Researcher: The site on this target, a PIN domain-containing protein from Sulfolobaceae, mixes hydrophobic side chains with charged ones and exposed loop backbone. A binder has to cover the greasy parts while compensating any polar groups it takes out of water. We start from a minibinder of 94 residues.

Target: MKVVTDTGVLVEVLEGSKLGEKFIQLVDSGKIEPIITNLTLIELSYIICRKYGIDKARELVKKLLDSNYFEVVNAFDFAENIVEIKCNNSLSIIDASVIATAKALGISALFKMEKELKDKKFNNLIFIENL

Starting binder: SEREARDERRSSGNLTPPERAELEALSALVLEIYALGREMGRIRAPEREREAAHARVARRIDEHKARHGEDADPGRLILLLDVFELVLEAVAQQ

Computed backbone of the complex, before any changes:
């Protein structure tokens, strides 16, 4: 199934966690097909930069783009939906962009379970813990 | 293209038996490499052991390409060595 993937799930991969391993296995077995927004890519690039420096971040982002491991979509195409979700909810702009993009595409948004997300009434959220 | 048709079959769950076997082999390779990165990080392996593990990972990737062809999911293979290195470093810092 296609899913718009939150940065938090990708961070689990980089941290070597069991959830990160689960995500990789689901993608590589063909059970999920991950989509990320360009905003998620920027956030991931920043996280890599903070840990490993800007040169490593540039190198990895280029490999990700060249590989087509993720389908990358332009969050600006969903700008009105993103603003609406951000205005009506206590979410980061990037979390709102993932949910809005998934809704616009008619697919699920894949998140790591957090207390703030469990209380939100979005019918398109799924959590990596529950897969 | 054949690659595009295979990708569509994978996402729809309609892989041929040979294509399914290749995907399962890739999944097993990815798990092997992820586990190796985690283990090397857990023990804080010295530089020589990390270099040997890196070389082992590179060989395993090359073996997979030789068995399944250059076009067998190059996106996942191109990133796999980087994932190994990042996981190793992350776990070593925990």
């Amino acid at each position: 199934m296609k899913v718009v993937t939150d940065t938090g799930v990708l961070v689990e991969v980089l941290e070597g966690s069991k959830l990160g391993e689960k995500f990789i296995q689901l993608v590589d077995s063909g059970k999920i097909e991950p989509i990320i927004t360009n905003l998620t890519l920027i956030e991931l690039s920043y996280i890599i930069c903070r840990k490993y420096g800007i040169d490593k971040a540039r190198e990895l982002v280029k490999k990700l783009l060249d590989s087509n491991y993720f389908e990358v979509v332009n969050a600006f195409d969903f700008a009105e939906n993103i603003v609406e979700i951000k205005c009506n909810n206590s979410l980061s702009i990037i979390d709102a962009s993932v949910i809005a993009t998934a809704k616009a595409l008619g697919i699920s948004a894949l998140f790591k379970m957090e207390k703030e997300l469990k209380d939100k009434k979005f019918n398109n959220l799924i959590f990596i813990e529950n897969l | 293209s054949e690659r595009e048709a295979r990708d569509e079959r994978r996402s729809s769950g309609n892989l041929t038996p040979p294509e399914r076997a290749e995907l399962e082999a890739l999944s097993a390779l990815v798990l092997e490499i992820y586990a190796l990165g985690r283990e090397m990080g857990r023990i804080r392996a010295p530089e020589r052991e990390r270099e040997a593990a890196h070389a082992r990972v590179a060989r395993r990737i090359d073996e997979h390409k030789a068995r399944h062809g250059e076009d067998a999911d190059p996106g996942r293979l191109i990133l796999l060595l980087d994932v190994f290195e990042l996981v190793l470093e992350a776990v070593a810092q925990q």

Modeller: Every structure and binding outcome here is computed, and none is measured. The binder meets the site mainly through helices 2 and 4. Each trial alters the template, meaning the best design so far, and residues are the binder's unless I assign them to the target.

Researcher: Is binding impaired by Y34->L + R38->T?

Modeller: Yes, it's predicted to be severely impaired. On helix 2, Y34 and R38 both hydrogen-bond to the backbone of target G16 and S17, and R38 forms a salt bridge with target E21. The variant has no reliable pose, perhaps because the shorter side chains can't reach those partners.

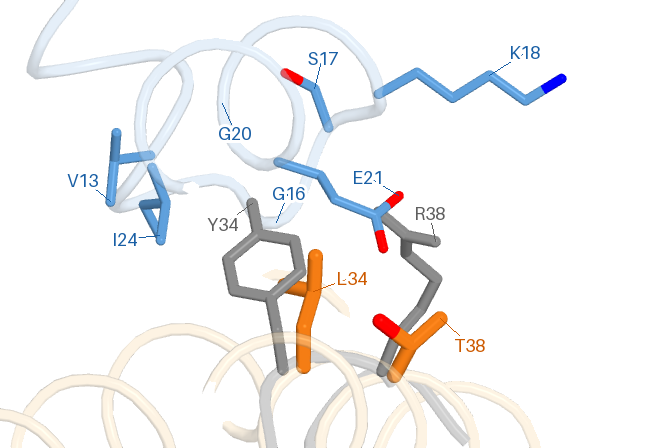
Y34->L + R38->T laid onto the earlier pose, with old side chains gray, new ones orange, and target residues including G16, S17 and E21 blue. Dashes in these pictures mark polar contacts in a single prediction; the description keeps to bonds found in a majority of the models.

Researcher: What's the effect of L23->R + Y34->F on binding?

Modeller: Positive, by prediction, so this becomes the template. On helix 2, R23 keeps leucine's contact with target S29 but not target D28. F34 gives up tyrosine's hydrogen bonds, stays against target G16, E21 and I24, and adds target G20. Ring packing may matter more than the hydroxyl, though this trial can't separate the substitutions.

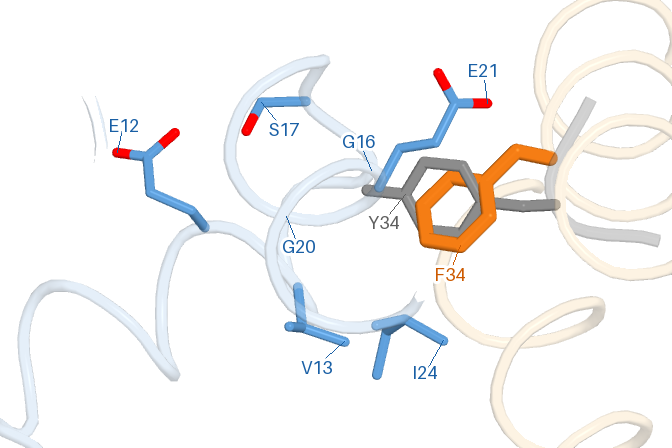
Y34->F beside target G16, G20, E21 and I24.

Researcher: Is the Q93->L variant worse at binding than the template?

Modeller: Yes, it's predicted to be worse. Either side chain, at the end of helix 4, only grazes target Y52. Elsewhere R76 loses its packing against target Y69, but the local contacts don't explain the decline.

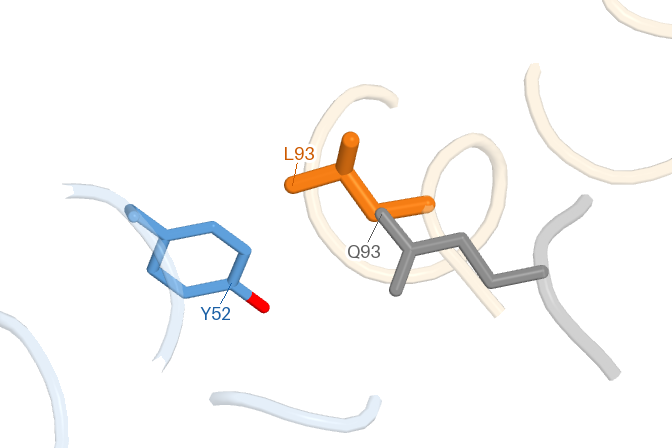
Q93->L beside target Y52.

Researcher: Is binding impaired by R10->T + Q93->L?

Modeller: Yes, heavily, in the prediction. R10 on helix 1 just brushes target G30, as Q93 does target Y52, yet the variant can't be placed with confidence. Such light contacts leave the size of the drop unexplained.

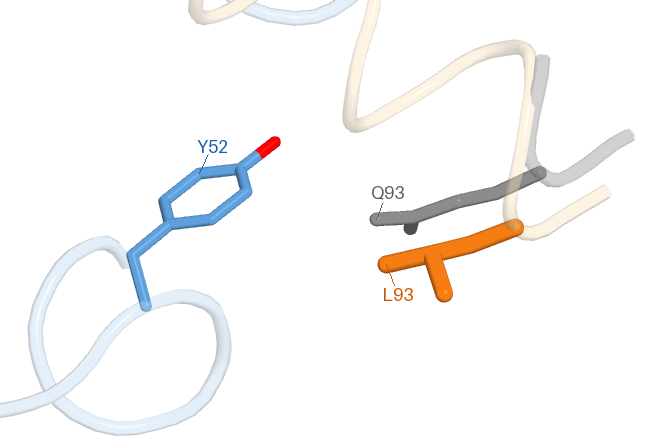
The Q93->L substitution of this pair, with target Y52.

Researcher: What's the effect of S27->D + L31->F?

Modeller: Strongly negative, as modelled. On helix 2, S27 makes a backbone hydrogen bond with target Q25, and L31 rests against target E21 and Q25. No dependable pose emerges. An added acid near target D28 or a bulky ring could be responsible.

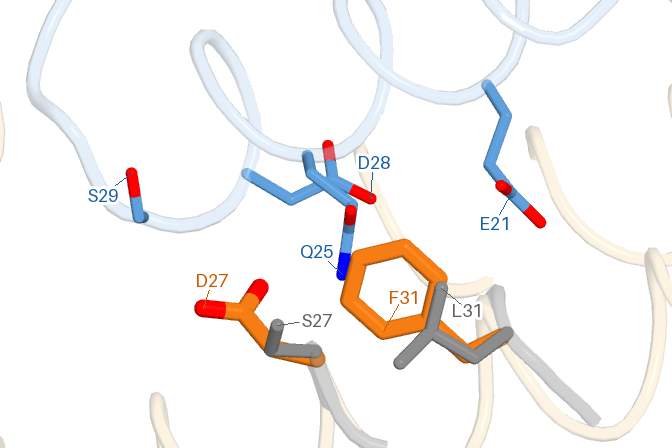
S27->D + L31->F laid onto the earlier pose, near target E21, Q25 and D28.

Researcher: Does L79->E bind worse than the template?

Modeller: Yes, predicted binding is far worse. L79 on helix 4 lies against target K63 and Y69, and with glutamate the pose becomes uncertain. Even with a lysine nearby, this spot probably needs a nonpolar side chain.

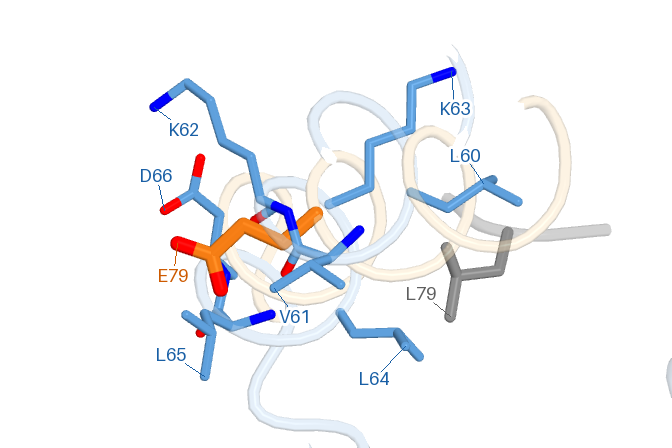
L79->E laid onto the earlier pose, near target L60, K63 and L64.

Researcher: Is binding impaired by F34->D + D82->E?

Modeller: Yes, the computed loss is large, with no trustworthy pose. Aspartate replaces the ring covering target G16 and I24 and may repel target E21. On helix 4, D82 pairs with target K63, and glutamate keeps that charge but changes its reach. Either substitution could contribute.

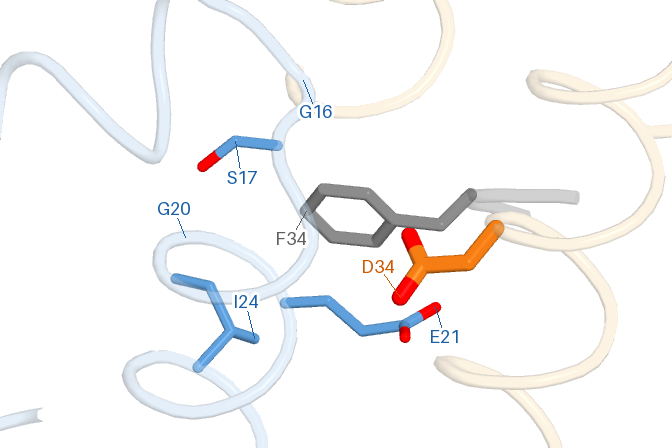
F34->D laid onto the earlier pose, near target G16, E21 and I24.

Researcher: What does V30->W + R38->W do to binding?

Modeller: The predicted effect is sharply negative. V30 on helix 2 fits against target I24 and Q25, while R38 bonds to the target's loop backbone and E21. The variant's placement is unresolved. Tryptophans may crowd this face, and they can't supply the salt bridge.

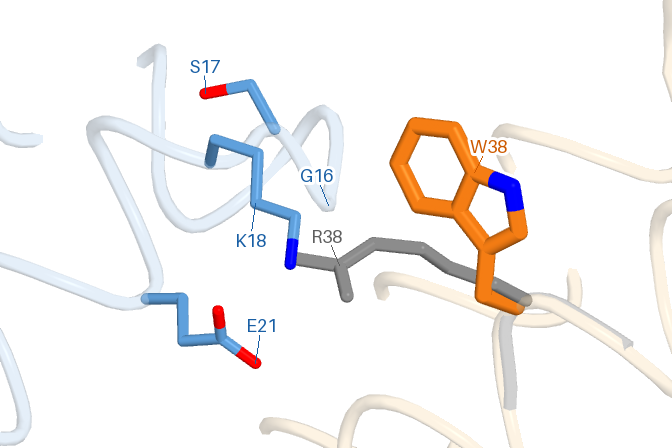
R38->W laid onto the earlier pose, near target G16, S17, K18 and E21.

Researcher: Is F34->S worse than the template?

Modeller: Yes, far worse in predicted binding, with no convincing pose. Serine is probably too small and polar to replace the ring across target G16, G20, E21 and I24. Glycines have no side chain, so they leave a surface that a flat ring can approach closely.

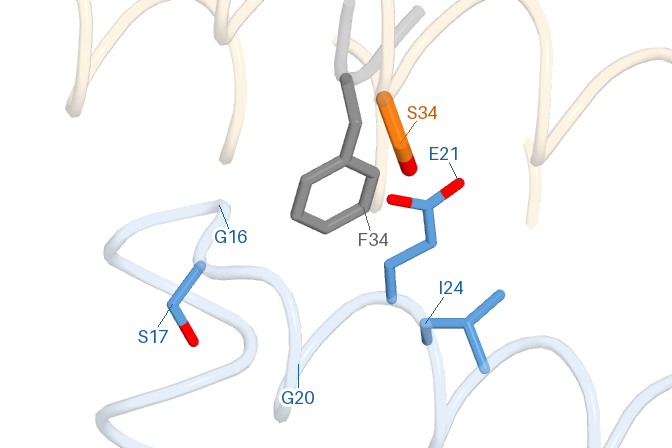
F34->S beside target G16, G20, E21 and I24.

Researcher: Is binding impaired by L31->R + L79->F?

Modeller: Not at all; it's predicted to be greatly enhanced, and both enter the template. Where L79 meets target K63 and Y69, F79 reaches target V13, I24, Y69 and F70. R31 only skims leucine's partners, target E21 and Q25. Elsewhere V83 gains target V13, while R38 loses its bonds to the target backbone. Fuller hydrophobic packing is a plausible reason, but neither substitution is tested alone.

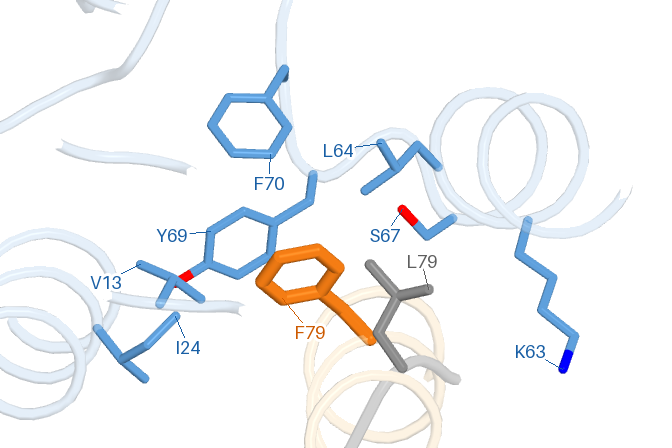
L79->F among target V13, I24, K63, Y69 and F70.

Researcher: What's the effect of V30->Y + R38->P?

Modeller: Very negative, by prediction, and the binder has no clear placement. Tyrosine may be too large for valine's spot against target I24 and Q25. Proline removes the charge that pairs with target E21 and tends to disrupt helices.

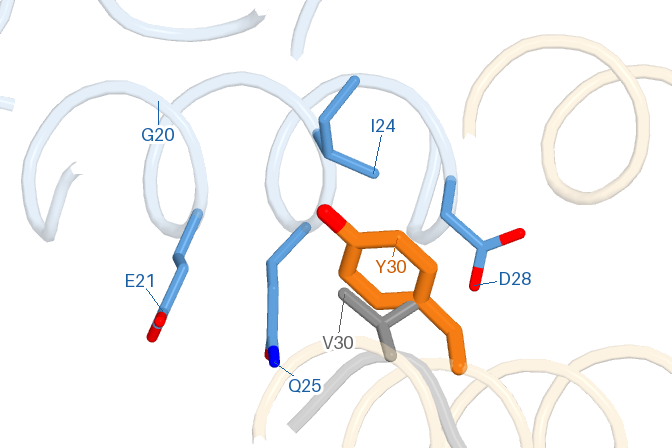
V30->Y beside target I24, Q25 and D28.

Researcher: Is the F34->Y + F79->A variant worse than the template?

Modeller: Yes, it's expected to bind far worse, and its pose is unreliable. Alanine can hardly fill the space F79 occupies among target V13, I24, Y69 and F70, while tyrosine adds a hydroxyl to the ring beside target G16.

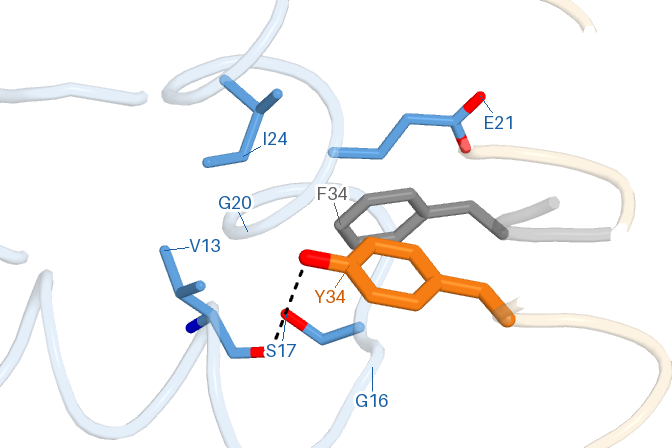
The F34->Y substitution of this pair, with target V13, G16 and E21.

Researcher: Is binding impaired by F34->Y alone?

Modeller: Yes, greatly, as modelled. Y34 gains a hydrogen bond to the backbone of target V13 but loses contact with target G20 and I24, and F79 comes away from target V13 and I24. Accommodating the hydroxyl seems to cost packing at both rings, so an extra hydrogen bond needn't be a net gain.

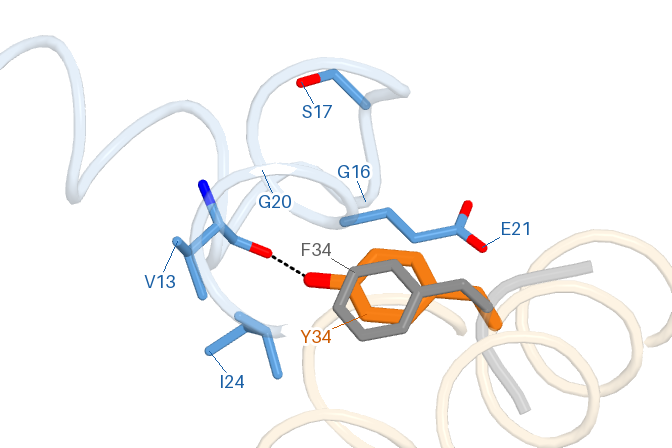
F34->Y beside target V13, G16, G20 and I24.

Researcher: How does S27->L + F34->L affect binding?

Modeller: The prediction is strongly negative, without a credible pose. Leucine lacks the hydroxyl that S27 offers target Q25, and at 34 it swaps a flat ring for a branched group beside the target's glycines. Either loss could matter.

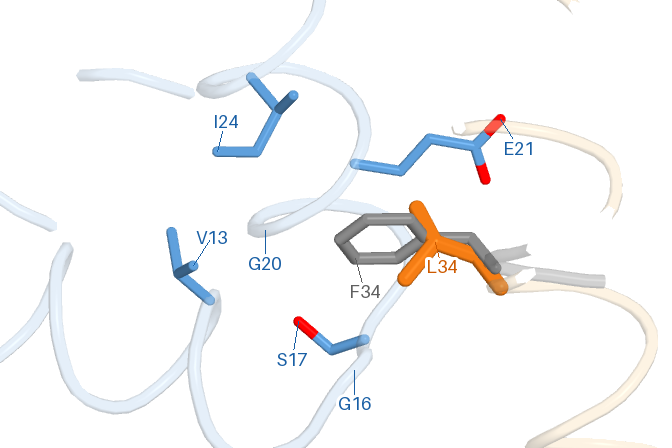
F34->L laid onto the earlier pose, near target G16, G20 and I24.

Researcher: Does L26->Y + L86->I bind worse than the template?

Modeller: Yes, far worse, by computation. L26 on helix 2 touches target D28, and L86 on helix 4 nestles among target L14, Y52 and K56. The variant's contacts are uncertain. Extra bulk at 26 or branching near the backbone at 86 may spoil the fit.

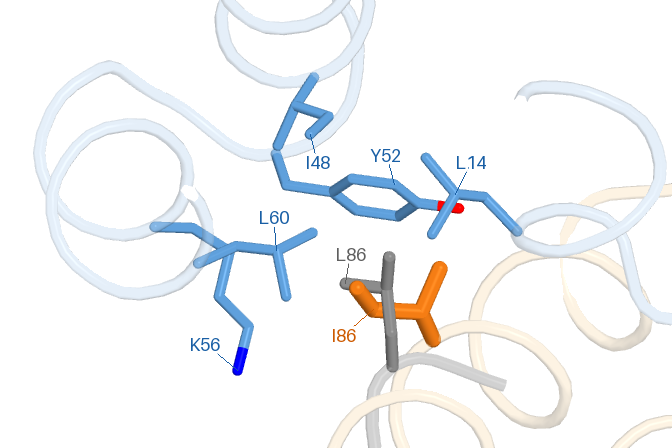
L86->I among target L14, Y52, K56 and L60.

Researcher: Is binding impaired by G41->L?

Modeller: No, predicted binding is enhanced, and L41 joins the template. Glycine has no consistent target contact, and leucine only brushes target E15. F79 trades target I24 and F70 for target S67. These contacts don't clearly explain the gain, but leucine may steady helix 2, since it favors helices more than glycine does.

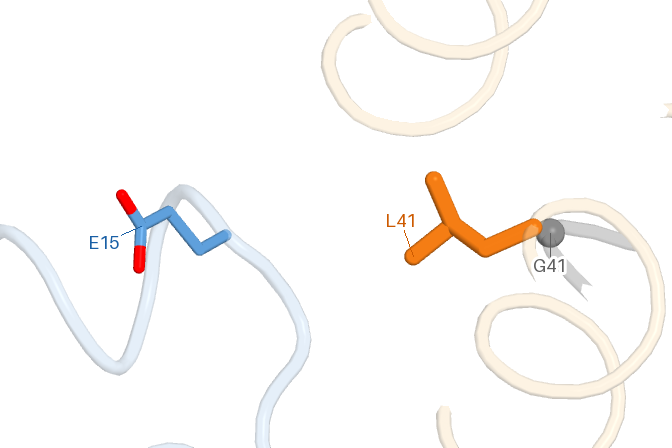
G41->L beside target E15.

Researcher: What's the effect of R10->Y + R76->W?

Modeller: Strongly negative in the prediction, with no settled pose. R10 now lies against target S29 and G30. R76 on helix 4 forms a salt bridge with target D28 and leans on target Y69. Losing that charge pair may hurt, though the change at 10 could too.

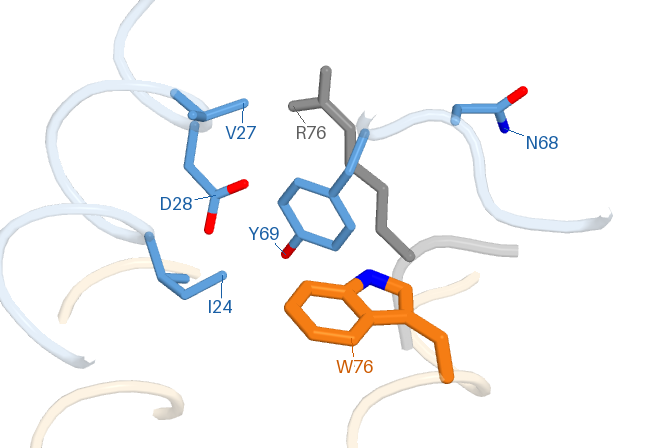
R76->W laid onto the earlier pose, near target D28, N68 and Y69.

Researcher: Is D73->Y worse than the template?

Modeller: Yes, its modelled binding is worse. D73, in a loop, lightly touches target N68, whereas tyrosine finds no lasting partner. S11 also loses a hydrogen bond to target E33, and F79 its contact with target S67, so the cost may be indirect.

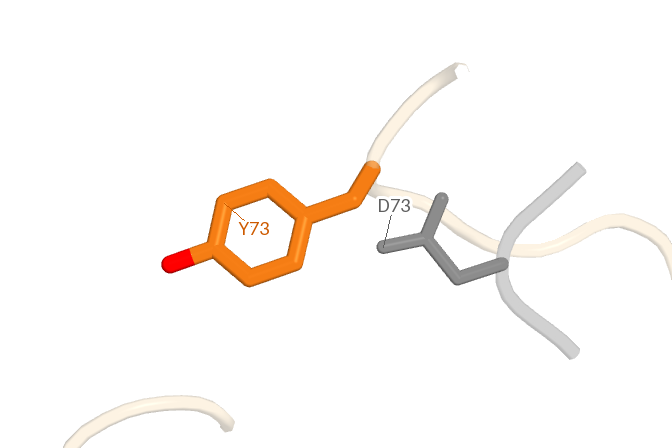
D73->Y with the old binder laid onto the new pose and no target residue close enough to draw.

Researcher: Is binding impaired by R23->Q + I78->D?

Modeller: No, it's predicted to improve, and both are kept. Q23 exchanges arginine's contact with target S29 for a hydrogen bond to the backbone of target D28. On helix 4, I78 rests against target K63, while D78 has no steady partner. The new bond may help, but the two effects aren't separated.

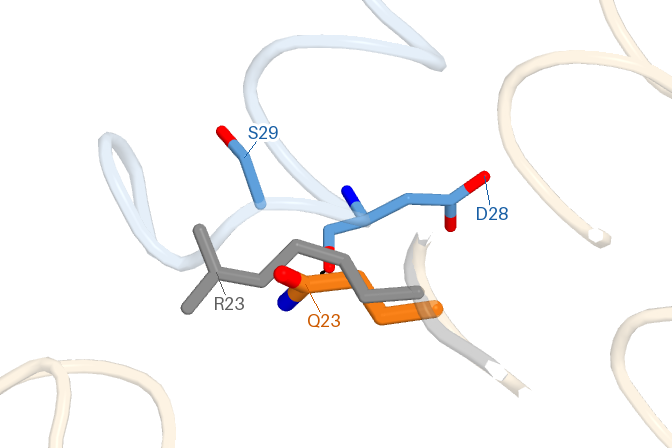
R23->Q beside target D28 and S29.

Researcher: Which design ranks best overall?

Modeller: That one, which differs from the start by L23->Q + L31->R + Y34->F + G41->L + I78->D + L79->F. It is predicted to bind far better than the start, with a confidently modelled interface.

Final binder: SEREARDERRSSGNLTPPERAEQEALSALVREIFALGREMLRIRAPEREREAAHARVARRIDEHKARHGEDADPGRLDFLLDVFELVLEAVAQQ

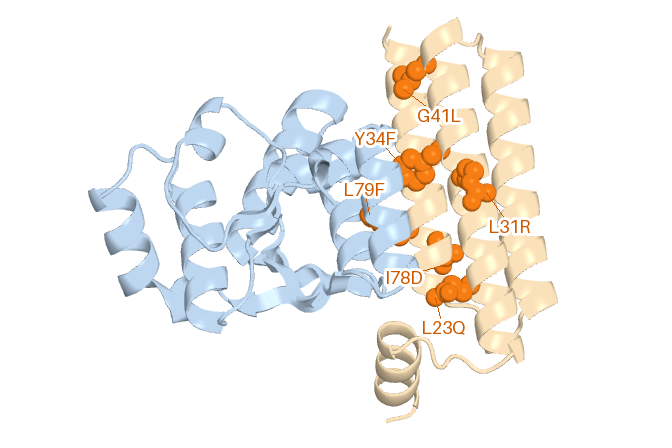
The whole final complex, with the target pale blue, the binder pale orange, and side chains that differ from the start as orange spheres.

Researcher: What does this target want from a binder?

Modeller: The predictions favor a phenylalanine on each contacting helix. The evidence is clearest for F34, over target G16, G20, E21 and I24, where tyrosine and serine each fare far worse alone. F79 ends up against target L64, S67 and Y69. Its benefit appears only alongside R31, but glutamate there is clearly disfavored.

Around the rings, the favored design keeps aliphatic side chains: V30 against target I24 and Q25, V83 against target V13 and L14, and L86 against target L14 and Y52. Salt bridges join R38 to target E21, R76 to target D28 and D82 to target K63. Q23, S27 and D73 supply hydrogen bonds, and leucine is preferred to glycine at 41.

The predictions argue against polar groups at 34, an acid at 79, tyrosine at 73 and leucine at 93. Large rings at 30 and replacement of R38 or R76 also look unfavorable, though that evidence comes only from paired substitutions.